Designing a minibinder for the L10-interacting MYB domain-containing protein-like of Cornus florida

Target sequence, possibly a single domain of the protein: MASQIADVEESALWSTQLERCFVDIMVEEVNKGNMPSGIFTSKCWKKIAEEFKNKTNHAYNVKQLKAKFNRLRTKHCEFSTLLNETTGFGWDAETNTVTADEETWQTYLRAHPNAKCFRKKGCENYKILGVLFNMSTATGQLHYASTQDPPNIDKE

Starting binder sequence: SSIDELEDRLYDLIENARYLIDVIIIFITDDDDDDEDELFRLISKLEKTIYEIIIVIEEIIRKRRQQ

This is the structural model for those sequences.
């Protein structure tokens, strides 16, 4: 019988489209105030999972979503470290391209081997992920009013 | 596949493996005691991913030696 379903799902456990949808759903919850201490409650995770299934027709369970959230946080942190704590790297946000000479890369990769993937392309969705993961999240600030804030207020 | 294509595939496979490890860790550390079959399916998927990583690394090495 037809076993036609072999689309490319295996090589795309988290396709670019699925990742962006997940990030957008989480950012909406942040904008509603549902991530006050940098984590989502179990109730919120269930809501995120329902919305993700409705929008993508992929029924990833909460454990899978939490794992992806952790992976996104790690990549955002690794790329932030590359951009903010090391001189010699340039980033073109429009093309998501990182530039540096070879000596800079070799020195950095000795201490941060996981960053090698950034030689080809920067962190996907980096600016949007900042809404979730920026510790100076005092973008929400202490009173949620003020700004002192250095982060991107015009972040998507 | 060119070496660049193999390296792109390698990075994707490594990311998949890291994701699977995180799912397994969450599965083990949650107080959910009922789905041993799901845990073994996750471990099997991770094992297959690791084998594919090994194959891709060997092919990259082979192509580099051939120039």
């Amino acid at each position: 019988m037809a076993s036609q379903i072999a689309d490319v799902e295996e090589s795309a456990l988290w396709s670019t489209q699925l990742e962006r949808c997940f990030v957008d759903i989480m950012v909406e919850e942040v904008n509603k105030g549902n991530m006050p201490s940098g984590i989502f409650t179990s109730k919120c995770w269930k809501k995120i999972a329902e919305e993700f299934k409705n929008k993508t027709n992929h029924a990833y369970n909460v454990k899978q979503l939490k794992a992806k959230f952790n992976r996104l946080r790690t990549k955002h942190c690794e790329f932030s470290t590359l951009l903010n704590e090391t001189t010699g790297f340039g980033w073109d946000a429009e093309t998501n391209t990182v530039t540096a000479d070879e000596e800079t890369w070799q020195t950095y990769l000795r201490a941060h081997p996981n960053a090698k993937c950034f030689r080809k392309k920067g962190c996907e969705n980096y600016k949007i992920l900042g809404v979730l993961f920026n510790m100076s999240t005092a973008t929400g600030q202490l009173h949620y009013a003020s700004t002192q804030d250095p982060p991107n207020i015009d972040k998507e | 596949s060119s070496i660049d294509e193999l390296e792109d595939r390698l990075y994707d496979l490594i990311e998949n493996a890291r994701y699977l490890i995180d799912v397994i860790i969450i599965f083990i550390t949650d107080d959910d005691d009922d789905d041993e079959d799901e845990l073994f399916r996750l471990i099997s998927k991770l094992e297959k991913t690791i084998y594919e990583i090994i194959i891709v690394i060997e092919e990259i090495i082979r192509k580099r030696r051939q120039q």

The structures and outcomes described here are all predictions from a model, and none has been tested in an experiment.

Judge the design with D8G and E15D: does predicted binding to the target drop?

Yes, it drops. Both changes lie in the binder's first helix. Position 8 only grazes target K120 before and after, and the shorter D15 keeps the salt bridge to target R71. Elsewhere, binder E38 gains a hydrogen bond to target Q64, while binder D22 and I26 lose touch with target A67 and K66, respectively. Glycine may loosen the helix, or the shorter acid may pull it out of place. The starting design remains the running best.

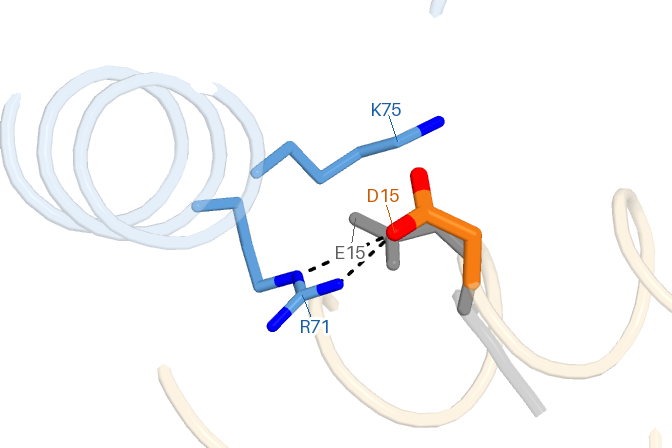
E15D beside target R71 and K75, with the old side chain gray, the new one orange and target residues blue, as in all the close-ups. Only one of the repeated predictions is pictured each time, with dashes for its possible hydrogen bonds; a bond that most other predictions lack is treated as absent in the text.

Does binding survive Y11L, Y19M and I26V intact?

No, it is predicted to weaken sharply. In the running best, these first-helix residues cover much of the site: Y11 lies against target K116 and C117, Y19 against target W14, Q64, A67 and K68, and I26 against target K63, K66 and A67. The changed binder cannot be placed reliably. Losing two aromatic rings and trimming the isoleucine probably removes too much contact surface, though no single change can be blamed.

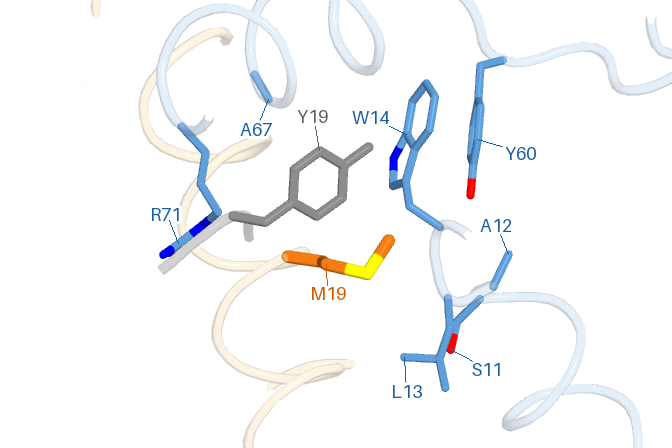
Y19M among target residues including L13, W14, A67 and R71.

Can you tell me whether V23L damages the interface?

It does not; binding is predicted to benefit. On the first helix, valine touches target Q64 and A67. Leucine keeps both and also reaches target K63, while binder Y19 trades its contact with target Q64 for target R71. The longer nonpolar side chain seems to fill the space against the target helix better, and leucine also suits a helix better than valine. V23L is carried forward.

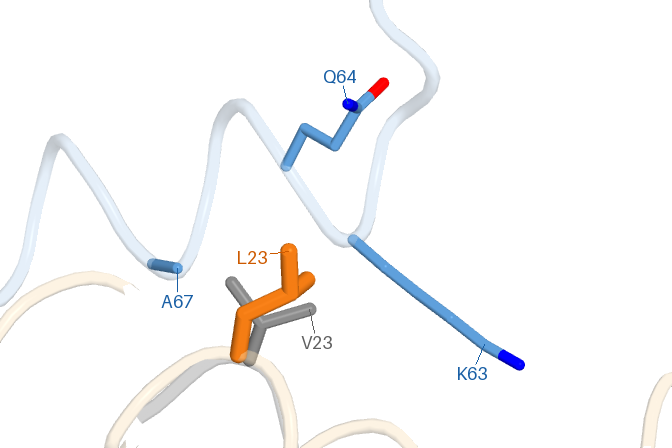
V23L with target K63, Q64 and A67.

Thinking about D12E, N16G and F27Y for the binder: worth it?

Probably not; binding is predicted to fall. All three sit in the first helix. Position 12 has no lasting target contact with either acid. Y27 keeps the ring against target K63 and adds a hydrogen bond to target N61, but G16 gives up most of the asparagine's contact with target L13. A flexible glycine in mid-helix is a plausible cause, although it is not tested alone.

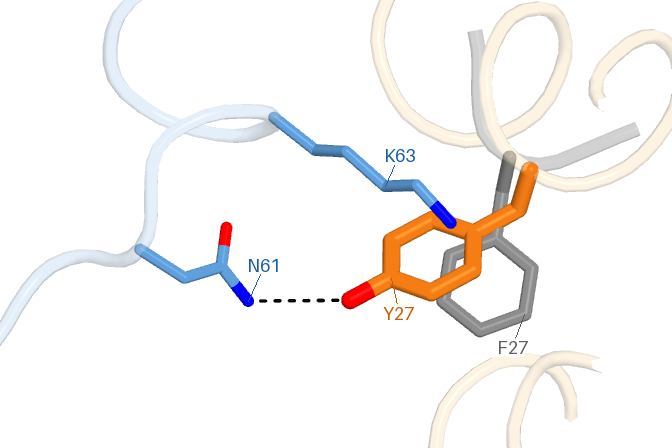
F27Y with target N61 and K63.

Judge the Y19H design: does predicted binding drop?

Yes, steeply. Binder Y19 donates or accepts a hydrogen bond at target W14 and nestles among target W14, A67, K68 and R71. With histidine there, the model finds no dependable arrangement of the pair. This lone change marks position 19 as an anchor, probably because the smaller, more polar ring matches neither tyrosine's surface nor the reach of its hydroxyl.

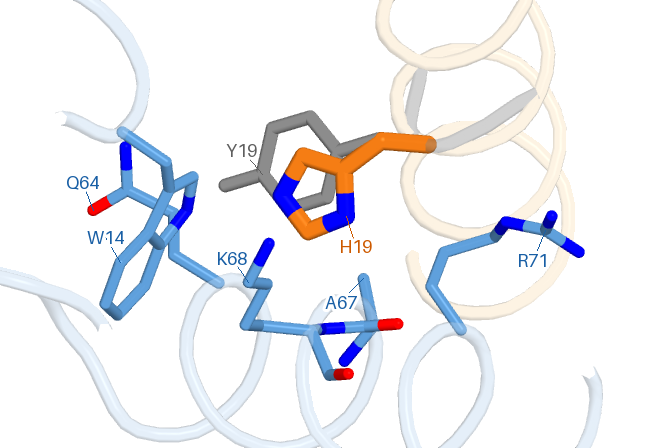
Y19H laid onto the earlier design's pose, with target W14, Q64, A67, K68 and R71.

Does binding come through D8R, E15W and N16R intact?

No, predicted binding is far weaker. In the running best, binder D8 and E15 form salt bridges with target K120 and R71, and binder N16 rests on target L13. Where the new side chains would sit is uncertain. Removing two acids and adding two arginines makes the first helix much more positive, which likely suits this lysine- and arginine-rich surface poorly.

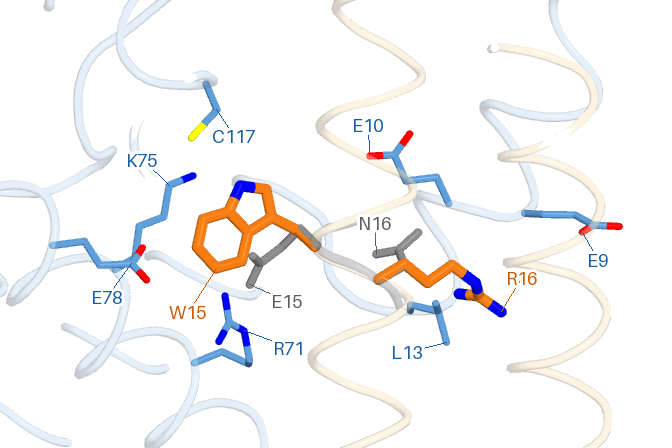
E15W and N16R overlaid on the earlier design's pose, with target residues including E9, L13, R71 and K75.

Would K45E damage the interface between binder and target?

No, binding is expected to hold. K45, on the binder's second helix, only brushes target L13, and E45 makes no consistent contact. The binder shifts its position, and its R9 comes against target I5, without any net gain. This peripheral site appears to tolerate either charge, and the running best keeps lysine.

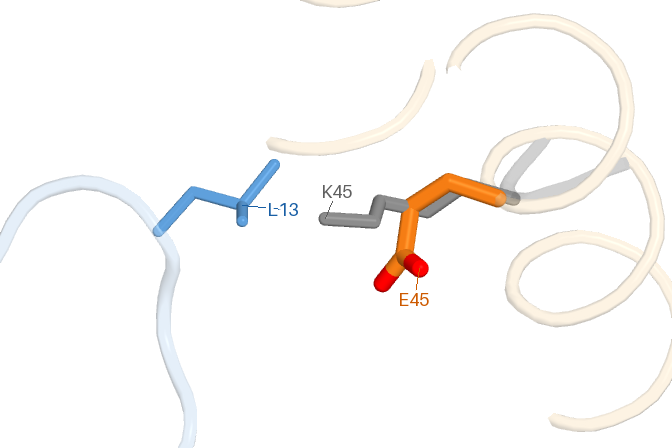
K45E with target L13.

What about R18L: is it worth making?

Not for binding; no change is expected. On the first helix, R18 lies against target R71, uncomfortably close in charge, and hydrogen bonds to target N114. Leucine keeps the R71 contact and removes the repulsion, but the hydrogen bond goes, as does the contact of binder Y19 with target R71. Gains and losses may cancel, and the change is not kept.

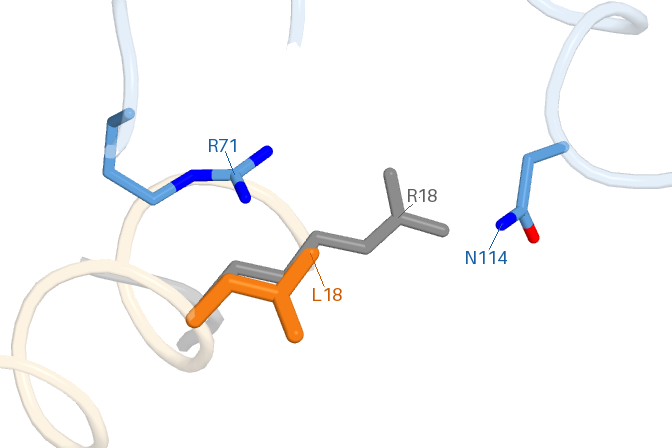
R18L with target R71 and N114.

Judge D8E together with N16R: does predicted binding fall?

Yes, it falls. E8 retains the negative charge but loses the salt bridge that D8 makes with target K120. R16 touches target L13, as asparagine does. The cost could come from the lost bridge or from a bulky positive residue beside a nonpolar one, and this pairing cannot separate them.

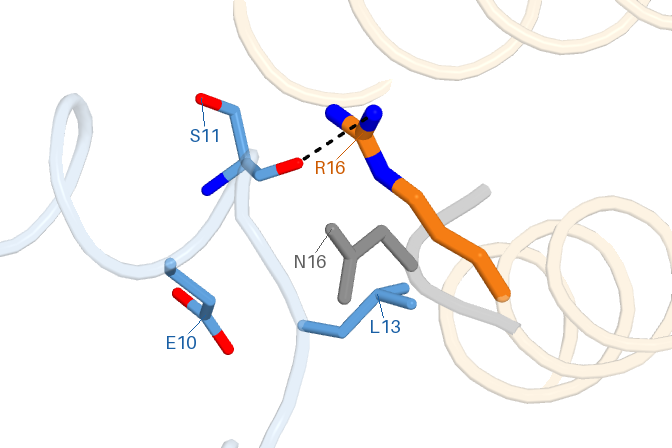
N16R with target E10, S11 and L13.

Does binding survive D8T and E15L?

No, it weakens greatly in the prediction, and no trustworthy bound structure emerges. The changes remove the binder acids that pair with target K120 and R71. Leucine offers nothing to balance an arginine's charge, so the loss at position 15 is a reasonable suspect, in keeping with the earlier design containing E15W.

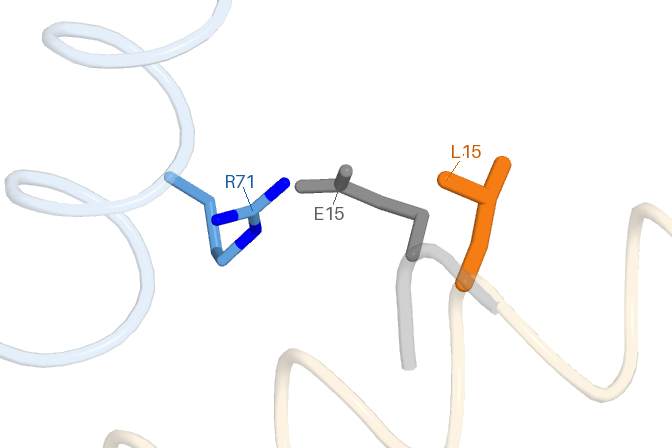
E15L with target R71.

Could you tell me whether D8T and R18Y harm the interface?

They do not; predicted binding improves, and both enter the running best. T8 gives up the salt bridge and only skims target K120. Y18 lies against target R71 without the old charge repulsion, though the hydrogen bond to target N114 is absent here. An aromatic ring is a good partner for arginine, which could explain a gain that leucine does not deliver, but neither change is isolated. Since T8 is acceptable here, E15L looks the likelier cause of the previous loss.

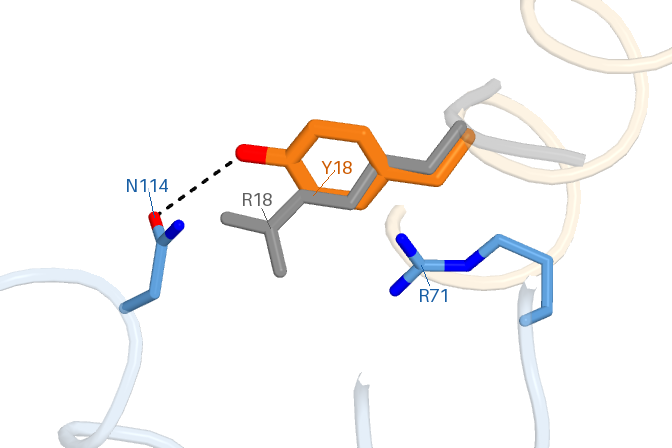
R18Y with target R71 and N114.

Thinking about Y11D, E15D and D30E: are they worth it?

Probably not; weaker binding is predicted. Binder Y11 spans target K116, C117 and K120, whereas the small D11 reaches only C117. D15 still pairs with target R71 but loses the glutamate's contact with target K75. In the binder's loop, E30 swaps contact with target K63 for a salt bridge to target K66. That bridge apparently cannot make up for the surface lost along the first helix.

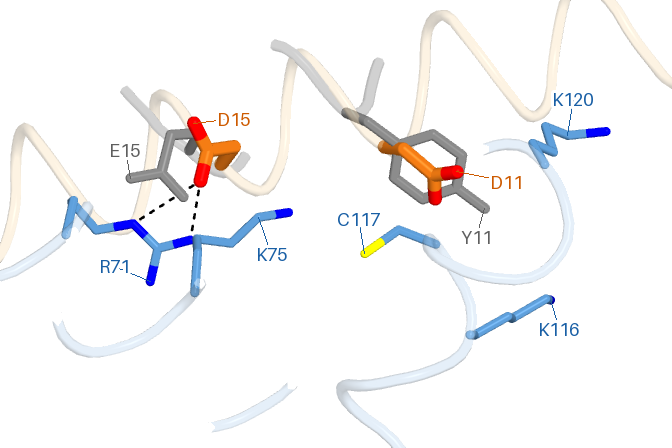
Y11D and E15D with target R71, K75, K116, C117 and K120.

Judge the design with E15D and E47K: does computed binding drop?

Yes, it does. Again D15 holds the bridge to target R71 and falls short of target K75. Position 47, on the second helix, has no persistent target contact with either side chain. The shortened acid is the more direct explanation, although added positive charge could also act at a distance.

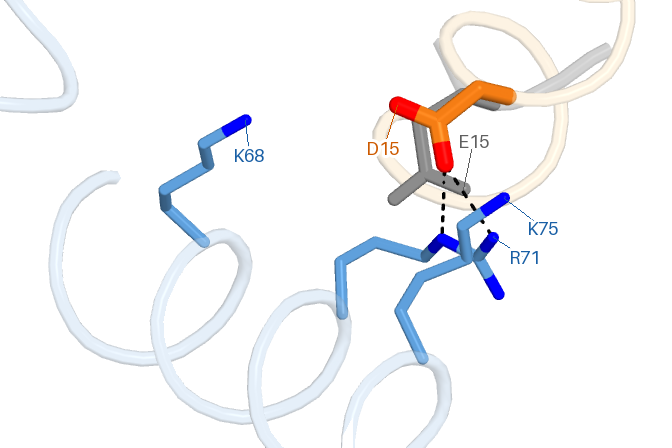
E15D with target K68, R71 and K75.

Does binding stay intact with F27Y, D32E and E52L?

Yes, and it is predicted to improve. Y27 adds a hydrogen bond to target N61 while staying against target K63. In the loop, E32 loses a faint contact with target K63. On the second helix, L52 meets target V8, where glutamate had no regular partner. The new hydrogen bond and the nonpolar contact may both help, though their shares are unknown. All three changes are carried forward.

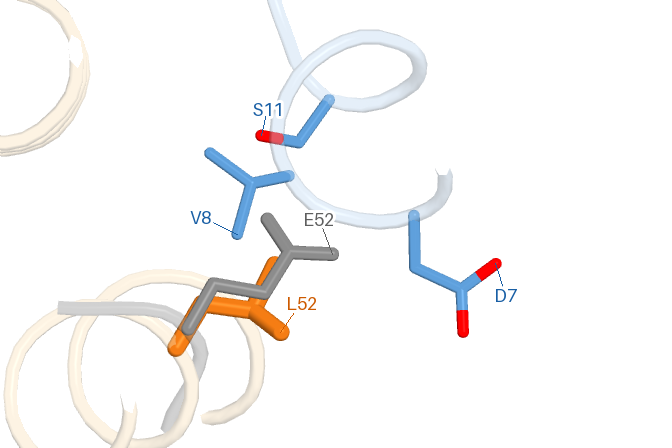
E52L with target D7, V8 and S11.

Would E15D on its own damage the interface?

Yes, binding is predicted to suffer. Both acids form the salt bridge to target R71, and binder D33 even gains a contact with target K63, so the contacts alone do not explain the loss. Glutamate's extra carbon may let the bridge form with better geometry. The result suggests that E15D also contributes to the losses in earlier designs containing it.

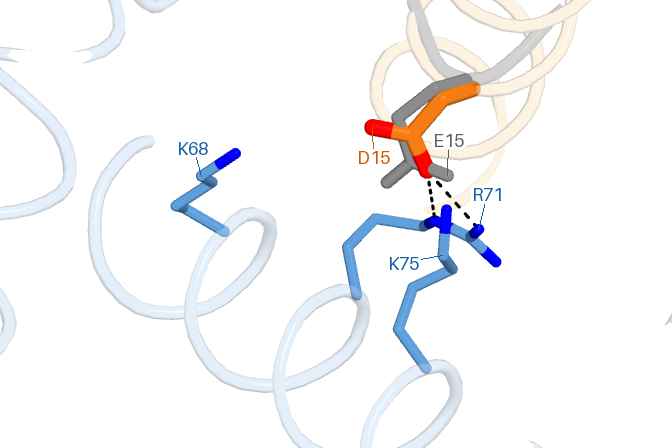
E15D beside target K68, R71 and K75.

How about L23D with V56T: worth it?

Probably not; a large fall in binding is predicted, with no reliable placement of the binder. L23 sits against target K63, Q64 and A67, while V56 on the second helix has no sustained target contact. Position 23 is thus the likelier cause. Despite the nearby lysine, this spot seems to need a nonpolar side chain, as burying a charge against alanine is costly.

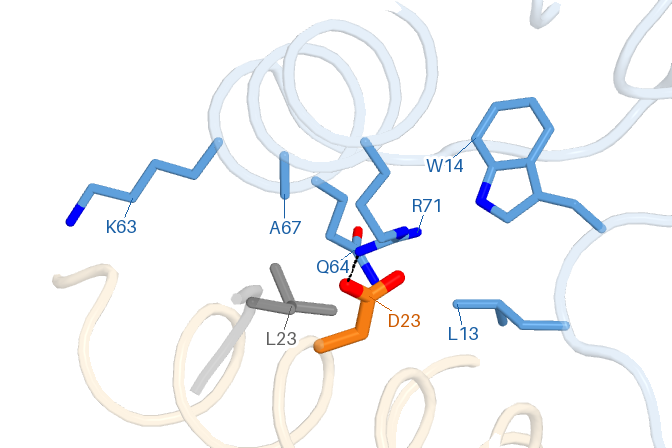
L23D among target residues including K63, Q64 and A67.

Judge the D37E design: does predicted binding drop?

No, it holds steady. Neither acid at this second-helix position engages the target consistently, and the charge stays the same, so there is little reason for a difference. The running best keeps D37.

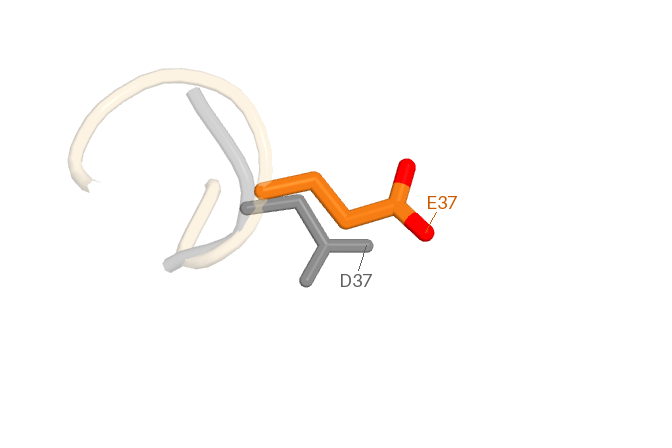
D37E, with no target residue near enough to be drawn.

The best design overall carries D8T, R18Y, V23L, F27Y, D32E and E52L. It is predicted to bind far better than the start, and its interface is modelled with confidence.

Its sequence: SSIDELETRLYDLIENAYYLIDLIIIYITDDEDDDEDELFRLISKLEKTIYLIIIVIEEIIRKRRQQ

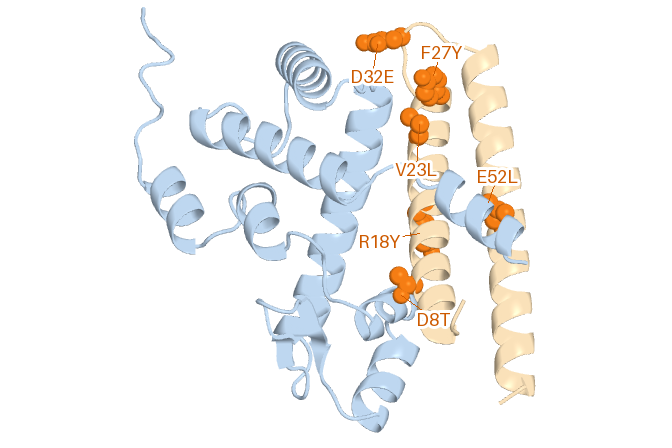
The whole final complex, with the target pale blue, the binder pale orange and side chains that differ from the start as orange spheres.

What does this target want from a binder?

The predictions favor a first helix that combines aromatic and nonpolar side chains with well-placed acids. Binder Y19 is the clearest anchor, lying against target L13, W14, A67 and K68 and hydrogen bonding to W14. Position 23 does best with leucine against target K63, Q64 and A67, and position 15 with glutamate paired to target R71.

Evidence from combined changes also favors binder Y11 across target K116, C117 and K120, binder Y27 at target N61 and K63, and binder Y18 against target R71, with a hydrogen bond to target N114 in the final model. Binder I26 adds nonpolar contact along the target helix, and L52 brings the second helix against target V8. Binder D4 and E7 pair with target K120, though neither is varied.

The predictions argue against shrinking the tyrosines at binder positions 11 and 19, shortening or removing the acid at 15, and putting a charge at 23. Designs that add glycine or arginine to the first helix also fare worse, always alongside other changes. The changes tried at positions 37 and 45, away from the heart of the interface, make little predicted difference.